# Substitutions at a nanobody's interface with YbeY

The target is endoribonuclease YbeY from Mycoplasmopsis pulmonis: MNIINITNKSNFRFMYKKEFLKIMDIIQEKFNFKKRISVDLLITDNKEVRENNLLYRNVDKETDVLSFPFGDPDFFDHLDFIPLGSIIISHEKIVAQALEFNHSKKREFCYLFTHSLLHLLGYDHKEEDEEKIMNQYTKEIVEKLNIYR

The binder starts as this nanobody: QVQLVESGGGLVQPGGSLRLSCAASGFPVSRFTMTWVRQAPGKGPEWIATITMLGTPLYDDSTKGRFTISRDNAKNTLYLQMTSLKPEDTALYYCAKPKNPGIPPSSIDDYYRGPGTQVTVSS

The site on the target spans strand residues such as Asp40, Leu42, Phe68 and Ser86, a helix bearing Asn52, Leu55 and Tyr56, and a phenylalanine-rich stretch from Phe70 to Pro83. The nanobody meets it with its binding loops, CDR1, CDR2 and CDR3, and part of its framework. Numbering is sequential along each chain and follows no antibody scheme.

All structures and binding effects described here are computed predictions, and none has been measured. Each variant is built on and compared with the working design, meaning the best so far.

## CDR1 and CDR2 against the helix and strands

What happens when R31I replaces a charged CDR1 side chain with a hydrophobic one?

Prediction: The variant is a comparable predicted binder, and Arg31 stays. Arginine hydrogen-bonds to target Asn52, rests against Leu55 and has a backbone hydrogen bond with Tyr56. Isoleucine gives up only the Asn52 bond among these, which suggests that this bond is dispensable.

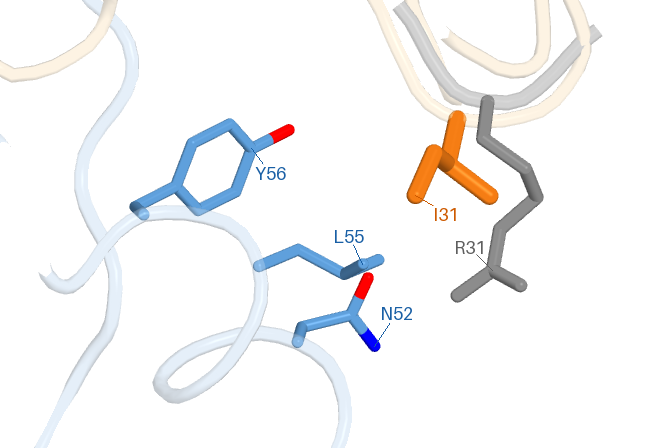
R31I beside target Asn52, Leu55 and Tyr56, with the old side chain gray, the new one orange and target residues blue. Dashes in these pictures mark polar contacts in a single prediction; a bond that most other predictions lack is treated as absent in the text.

How does L54Y, in CDR2, fare?

Prediction: It makes a far poorer predicted binder and is dropped. Leucine nestles against target Asp40, Leu41, Leu42 and Ser86. The tyrosine variant cannot be placed reliably, so its contacts are unknown, but a long, rigid ring may fit these strands badly.

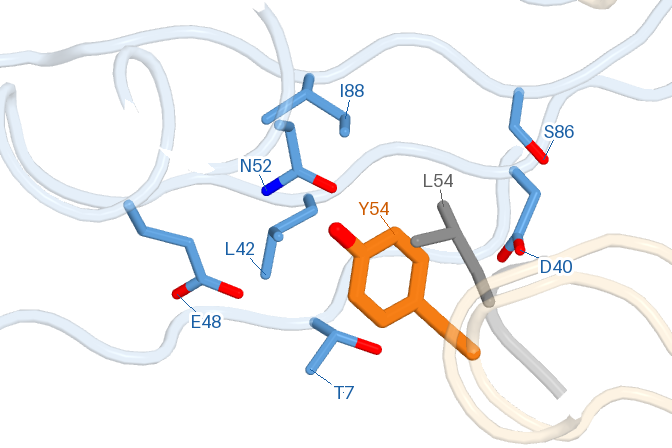
L54Y with target residues including Asp40, Leu42, Ser86 and Ile88.

What does tyrosine do one position earlier, in M53Y?

Prediction: The result is a poorer predicted binder, so Met53 remains. Methionine lies against target Tyr56, Phe68 and Ser86. Tyrosine instead meets target Leu42, Asn52 and Ile88 and hydrogen-bonds to Glu48 and Asn52, while binder Leu54 loses some packing. The new polar bonds apparently do not repay what is lost.

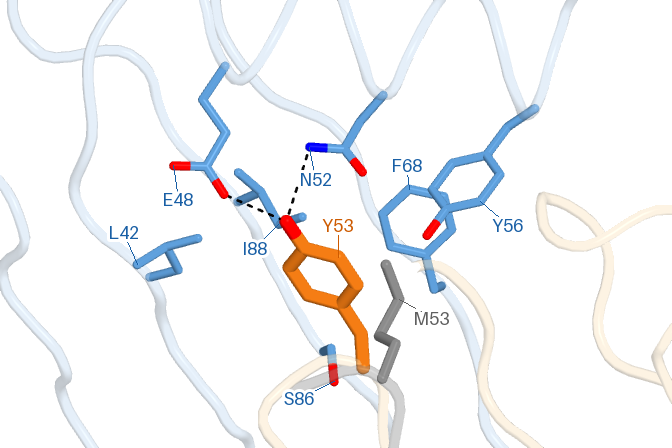
M53Y among target Leu42, Glu48, Asn52, Tyr56 and Phe68.

What follows from P28W, which puts a large aromatic group in CDR1?

Prediction: This is a poorer predicted binder and is set aside. Proline only grazes target Leu55, and tryptophan finds no lasting partner. Binder Arg31 loses its bond to target Asn52, but R31I tolerates that loss, so the contacts leave the decline unexplained.

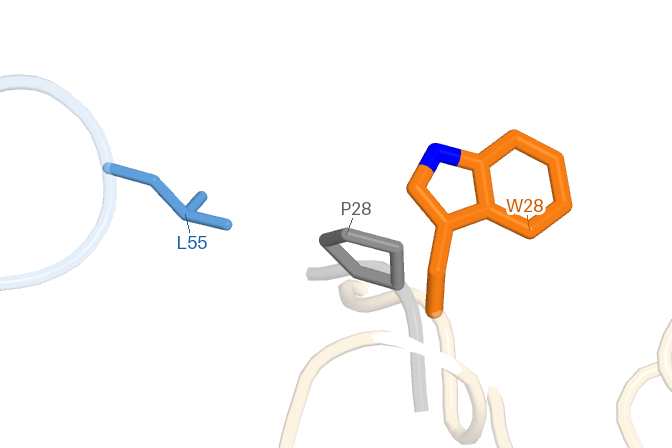
P28W near target Leu55.

How does T56K play out, placing a CDR2 lysine near the target's acidic Asp40?

Prediction: Lysine gives a poorer predicted binder, and Thr56 is retained. Threonine hydrogen-bonds to target Asp40, whereas lysine lies against Asn5 and forms no salt bridge. A short hydroxyl side chain seems better placed here than a long, flexible one of complementary charge.

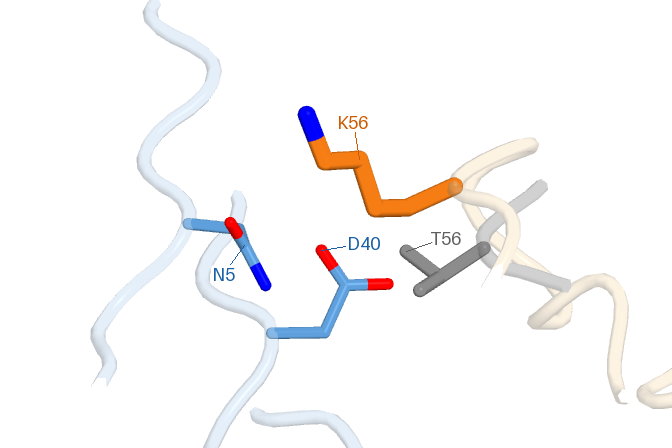
T56K with target Asn5 and Asp40.

What is the effect of a branched side chain in CDR2, through M53L?

Prediction: The variant is a better predicted binder and becomes the working design. Leucine preserves methionine's contacts with target Tyr56 and Phe68, though not Ser86, and binder Trp47 gains target Phe76. Being less flexible, leucine may cover this aromatic surface while sacrificing less freedom of movement.

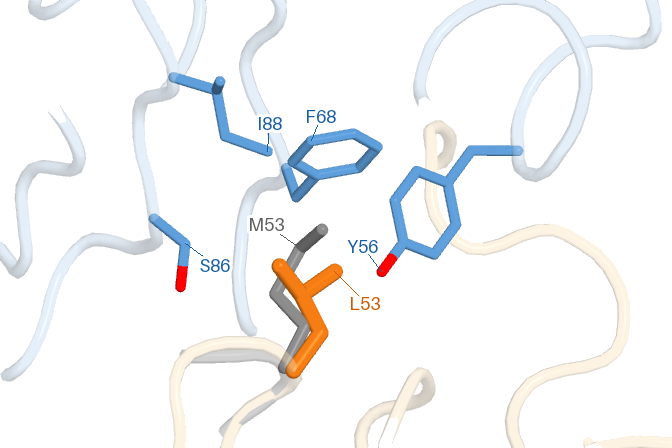
M53L beside target Tyr56, Phe68, Ser86 and Ile88.

## CDR3 and CDR2 around target Phe68 and Pro69

How does the design respond to P104V in CDR3?

Prediction: It becomes a poorer predicted binder, so Pro104 stays. Both side chains sit against target Pro69 and Gly71, and those contacts offer no explanation. Elsewhere binder Leu54 parts from target Ile88, but other contacts appear, leaving the cause uncertain.

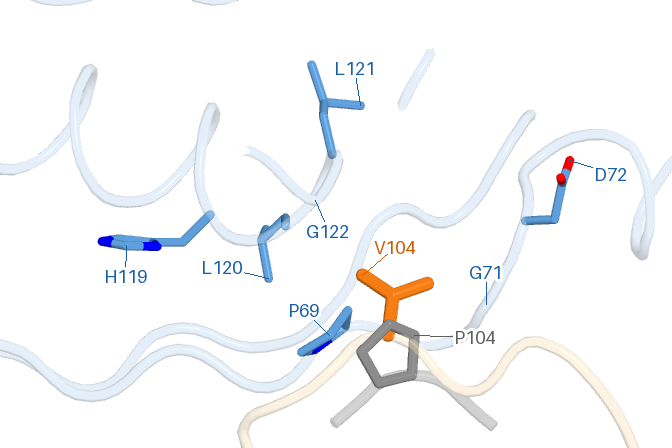
P104V with target residues including Pro69, Gly71 and Asp72.

What comes of combining L53M in CDR2 with N100D and P104I in CDR3?

Prediction: Together they give a similar predicted binder, and none is kept. Met53 touches target Ser86 as well as Tyr56 and Phe68. Ile104 adds target Asp72 to proline's Pro69 and Gly71, and binder position 100 has no stable contact before or after. The CDR3 substitutions might offset the return to methionine, but their effects cannot be separated.

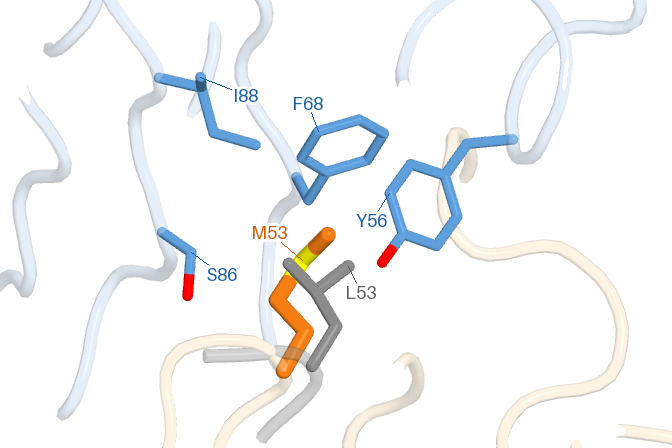
L53M beside target Tyr56, Phe68, Ser86 and Ile88.

What does L53W do in the same part of CDR2?

Prediction: Tryptophan yields a far poorer predicted binder and is discarded. Leucine rests on target Tyr56 and Phe68, while no dependable arrangement emerges for the variant. Taken with M53Y, this suggests that the position accommodates bulky rings badly.

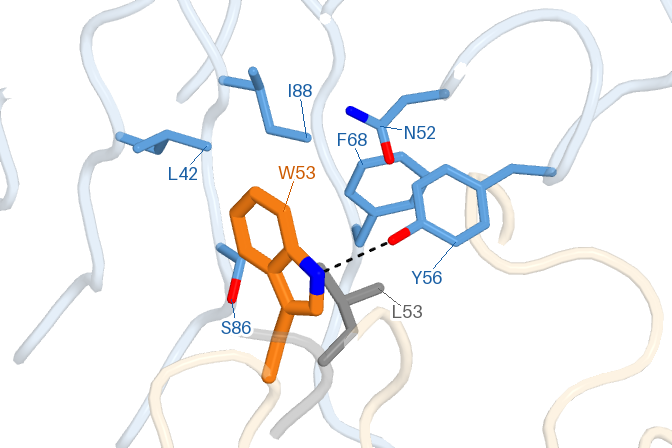
L53W among target Leu42, Asn52, Tyr56 and Phe68.

What happens when G102M adds a side chain to CDR3?

Prediction: A better predicted binder results, and Met102 joins the working design. Glycine merely brushes target Phe68 and Pro69, whereas methionine reaches across Tyr56, Arg57, Leu66 and Phe68. Burying this largely hydrophobic patch probably outweighs binder Leu53's lost contact with target Tyr56.

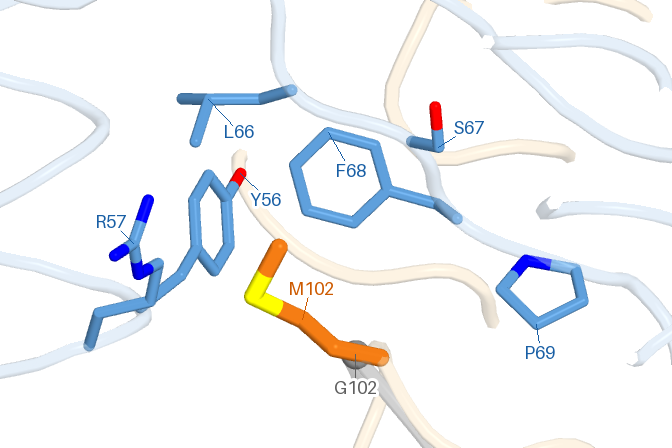
G102M with target Tyr56, Arg57, Leu66, Phe68 and Pro69.

## CDR2 and CDR3 across the strands and the phenylalanine-rich stretch

How does L58F, in CDR2, compare?

Prediction: It is about as good a predicted binder and is not adopted. Phenylalanine keeps leucine's contacts with target Phe70, Phe81 and Pro83 and adds Phe75 and Leu79. Losses elsewhere, including binder Met102's contact with target Leu66, may cancel the wider coverage.

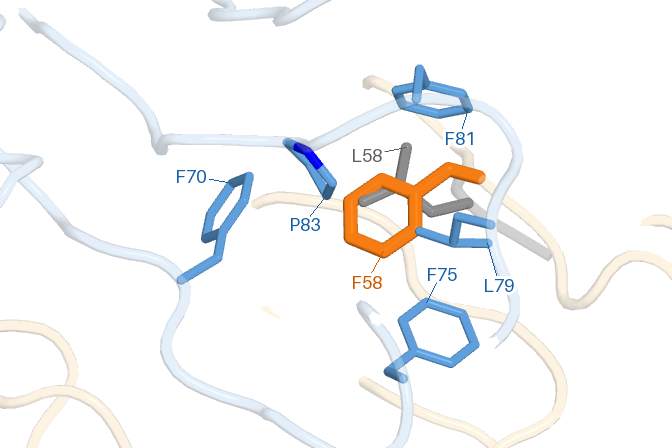
L58F among target Phe70, Phe75, Leu79, Phe81 and Pro83.

What is the joint effect of L53N and L54Y in CDR2 and S106I in CDR3?

Prediction: The combination is a far poorer predicted binder and goes no further. Asn53 stays on target Phe68 and hydrogen-bonds to Ser86, where leucine simply packs. Tyr54 lacks leucine's contacts with target Asp40 and Leu41, and Ile106 skims target Asp72 and Phe75 where serine has no steady partner. Binder Thr52 and Thr56 both lose their hydrogen bonds to target Asp40. L54Y is a plausible cause, given its earlier result alone, though the others may contribute.

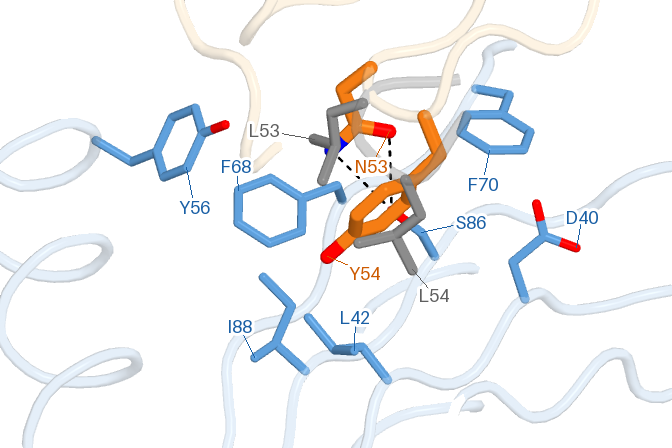
L54Y and L53N with target Asp40, Leu42, Phe68, Ser86 and Ile88.

How does L58F fare alongside the CDR3 substitutions P104R and I108L?

Prediction: This variant is a slightly better predicted binder, and all three are carried forward. Phe58 adds target Phe76 and Leu79 to leucine's contacts. Arg104 lies against target Pro69 and Pro73, where proline meets Pro69 and Gly71. Binder position 108 still has no lasting contact. No single substitution can take the credit, and L58F alone makes little difference.

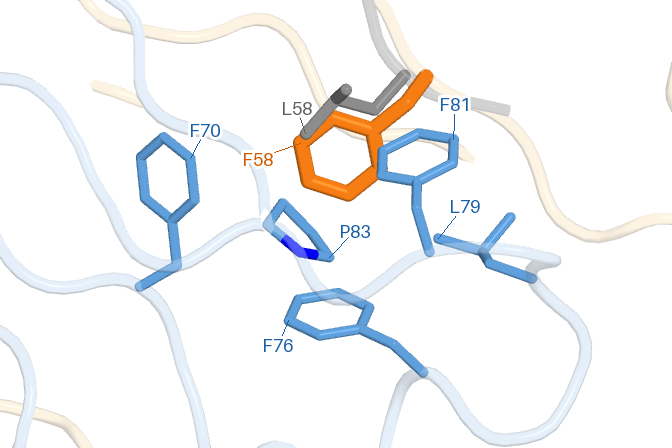
L58F among target Phe70, Phe76, Leu79, Phe81 and Pro83.

## Contacts near target Tyr56, Phe75 and Asp40

What follows when F32I exchanges a CDR1 ring for a branched side chain?

Prediction: The variant is a poorer predicted binder, so Phe32 stays. Phenylalanine leans on target Leu55 and Tyr56, while isoleucine scarcely reaches Tyr56. Hydrophobicity alone seems insufficient without a ring's reach and flat face.

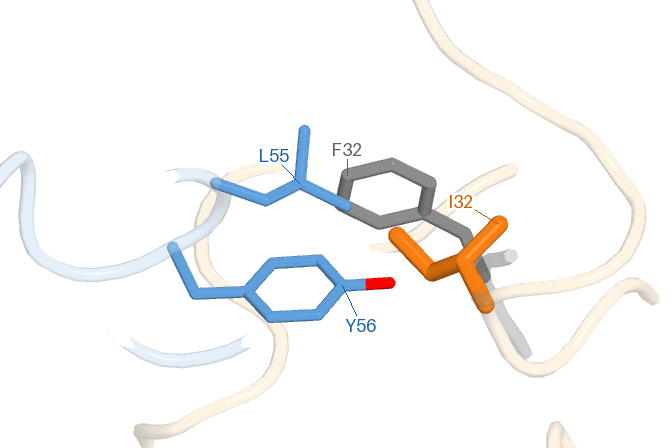
F32I beside target Leu55 and Tyr56.

What does Y111Q do in CDR3?

Prediction: It leaves an equivalent predicted binder, and Tyr111 is retained. Tyrosine lightly touches target Gly71, and glutamine is similarly loose against Gly71, Asp72 and Phe75. Such marginal contact may explain why either serves.

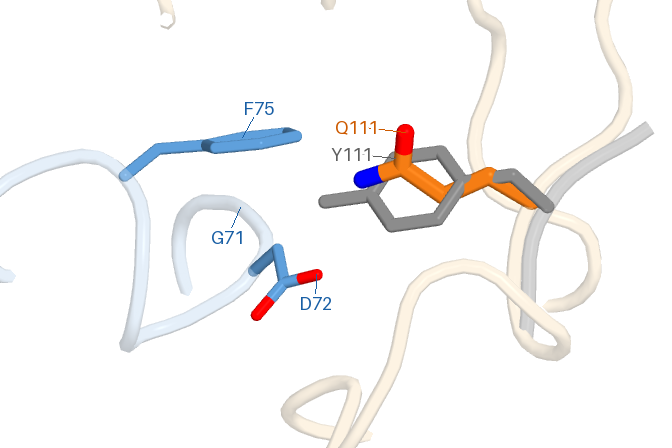
Y111Q near target Gly71, Asp72 and Phe75.

How does S106R, also in CDR3, turn out?

Prediction: Arginine makes a slightly better predicted binder and enters the working design. Serine has no persistent contact, and arginine only grazes target Phe75. The benefit may be indirect, since binder Asp61 gains a backbone-to-backbone hydrogen bond with target His78 and binder Tyr111 settles against target Phe75.

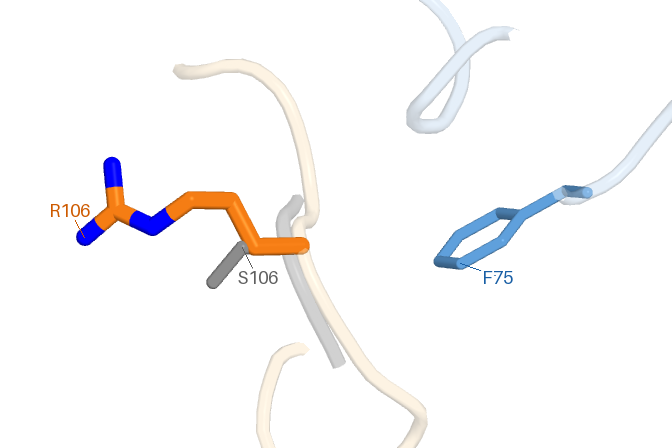
S106R near target Phe75.

What happens when T52N trades a CDR2 hydroxyl for an amide?

Prediction: The variant is neither a clearly better nor a poorer predicted binder, and Thr52 stays. Asparagine keeps the hydrogen bond to target Asp40 and adds one to Ser86, but gives up threonine's packing against Asp40 and Phe70. The exchange appears roughly even.

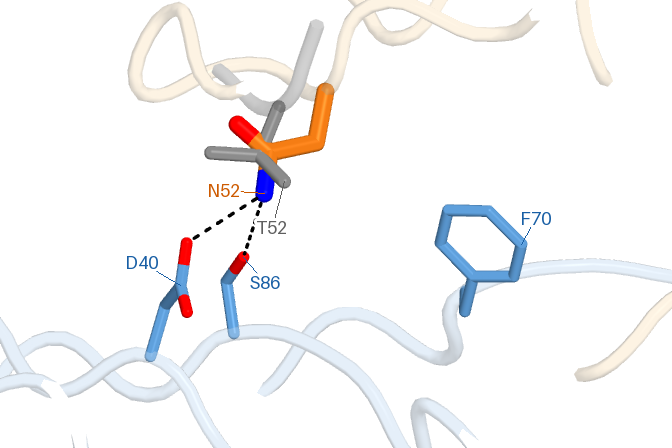
T52N with target Asp40, Phe70 and Ser86.

What is the effect of a larger CDR1 ring, through F32W?

Prediction: It gives a comparable predicted binder and is not kept. Tryptophan holds on to target Tyr56 but lacks phenylalanine's contact with Leu55. Read with F32I, this suggests that aromatic packing against target Tyr56 is what matters here.

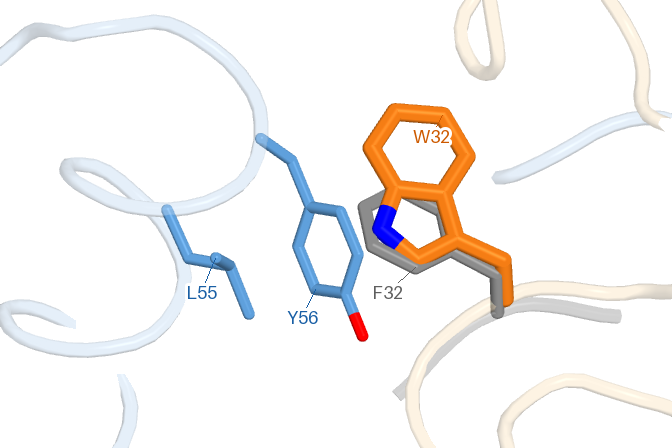
F32W beside target Leu55 and Tyr56.

## The whole interface

The best design overall carries M53L, L58F, G102M, P104R, S106R and I108L. It is a far better predicted binder than the starting nanobody, and its interface is modelled with confidence.

Its sequence is: QVQLVESGGGLVQPGGSLRLSCAASGFPVSRFTMTWVRQAPGKGPEWIATITLLGTPFYDDSTKGRFTISRDNAKNTLYLQMTSLKPEDTALYYCAKPKNPMIRPRSLDDYYRGPGTQVTVSS

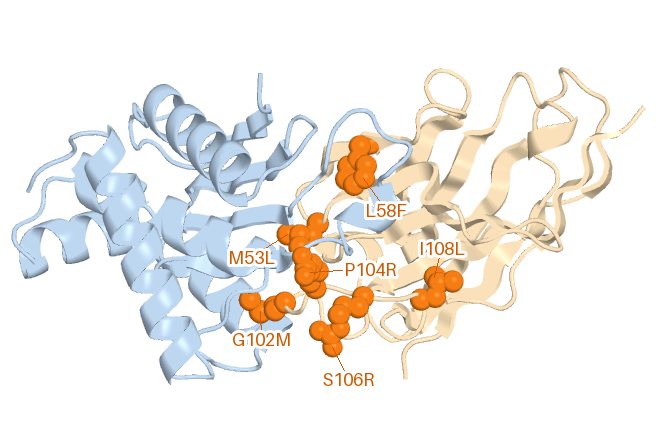
The final complex, with the target pale blue, the binder pale orange and side chains that differ from the start as orange spheres.

On this target, the predictions favor hydrophobic side chains without rings at the center of the interface. Binder Leu53 covers target Phe68 and Ser86, binder Leu54 fits the strands around target Leu42, and binder Met102 spans target Tyr56, Arg57, Leu66 and Phe68. M53L and G102M are the clearest individual gains.

Around this center, they favor short hydrogen-bonding partners for target Asp40: threonine at binder position 56, and threonine or asparagine at 52. Target Tyr56 is best met by an aromatic residue at binder position 32, and leucine or phenylalanine at binder position 58 covers target Phe70, Phe81 and Pro83. The framework adds contacts with target Phe75 and His78, though no substitution tests it. Binder Arg106 brings a slight predicted gain, while Phe58, Arg104 and Leu108 are supported only as a group.

The predictions argue against bulky aromatics at binder position 53, tyrosine at 54, lysine at 56, isoleucine at 32, tryptophan at 28 and valine at 104. They also caution against prizing new hydrogen bonds that come at the cost of the central packing.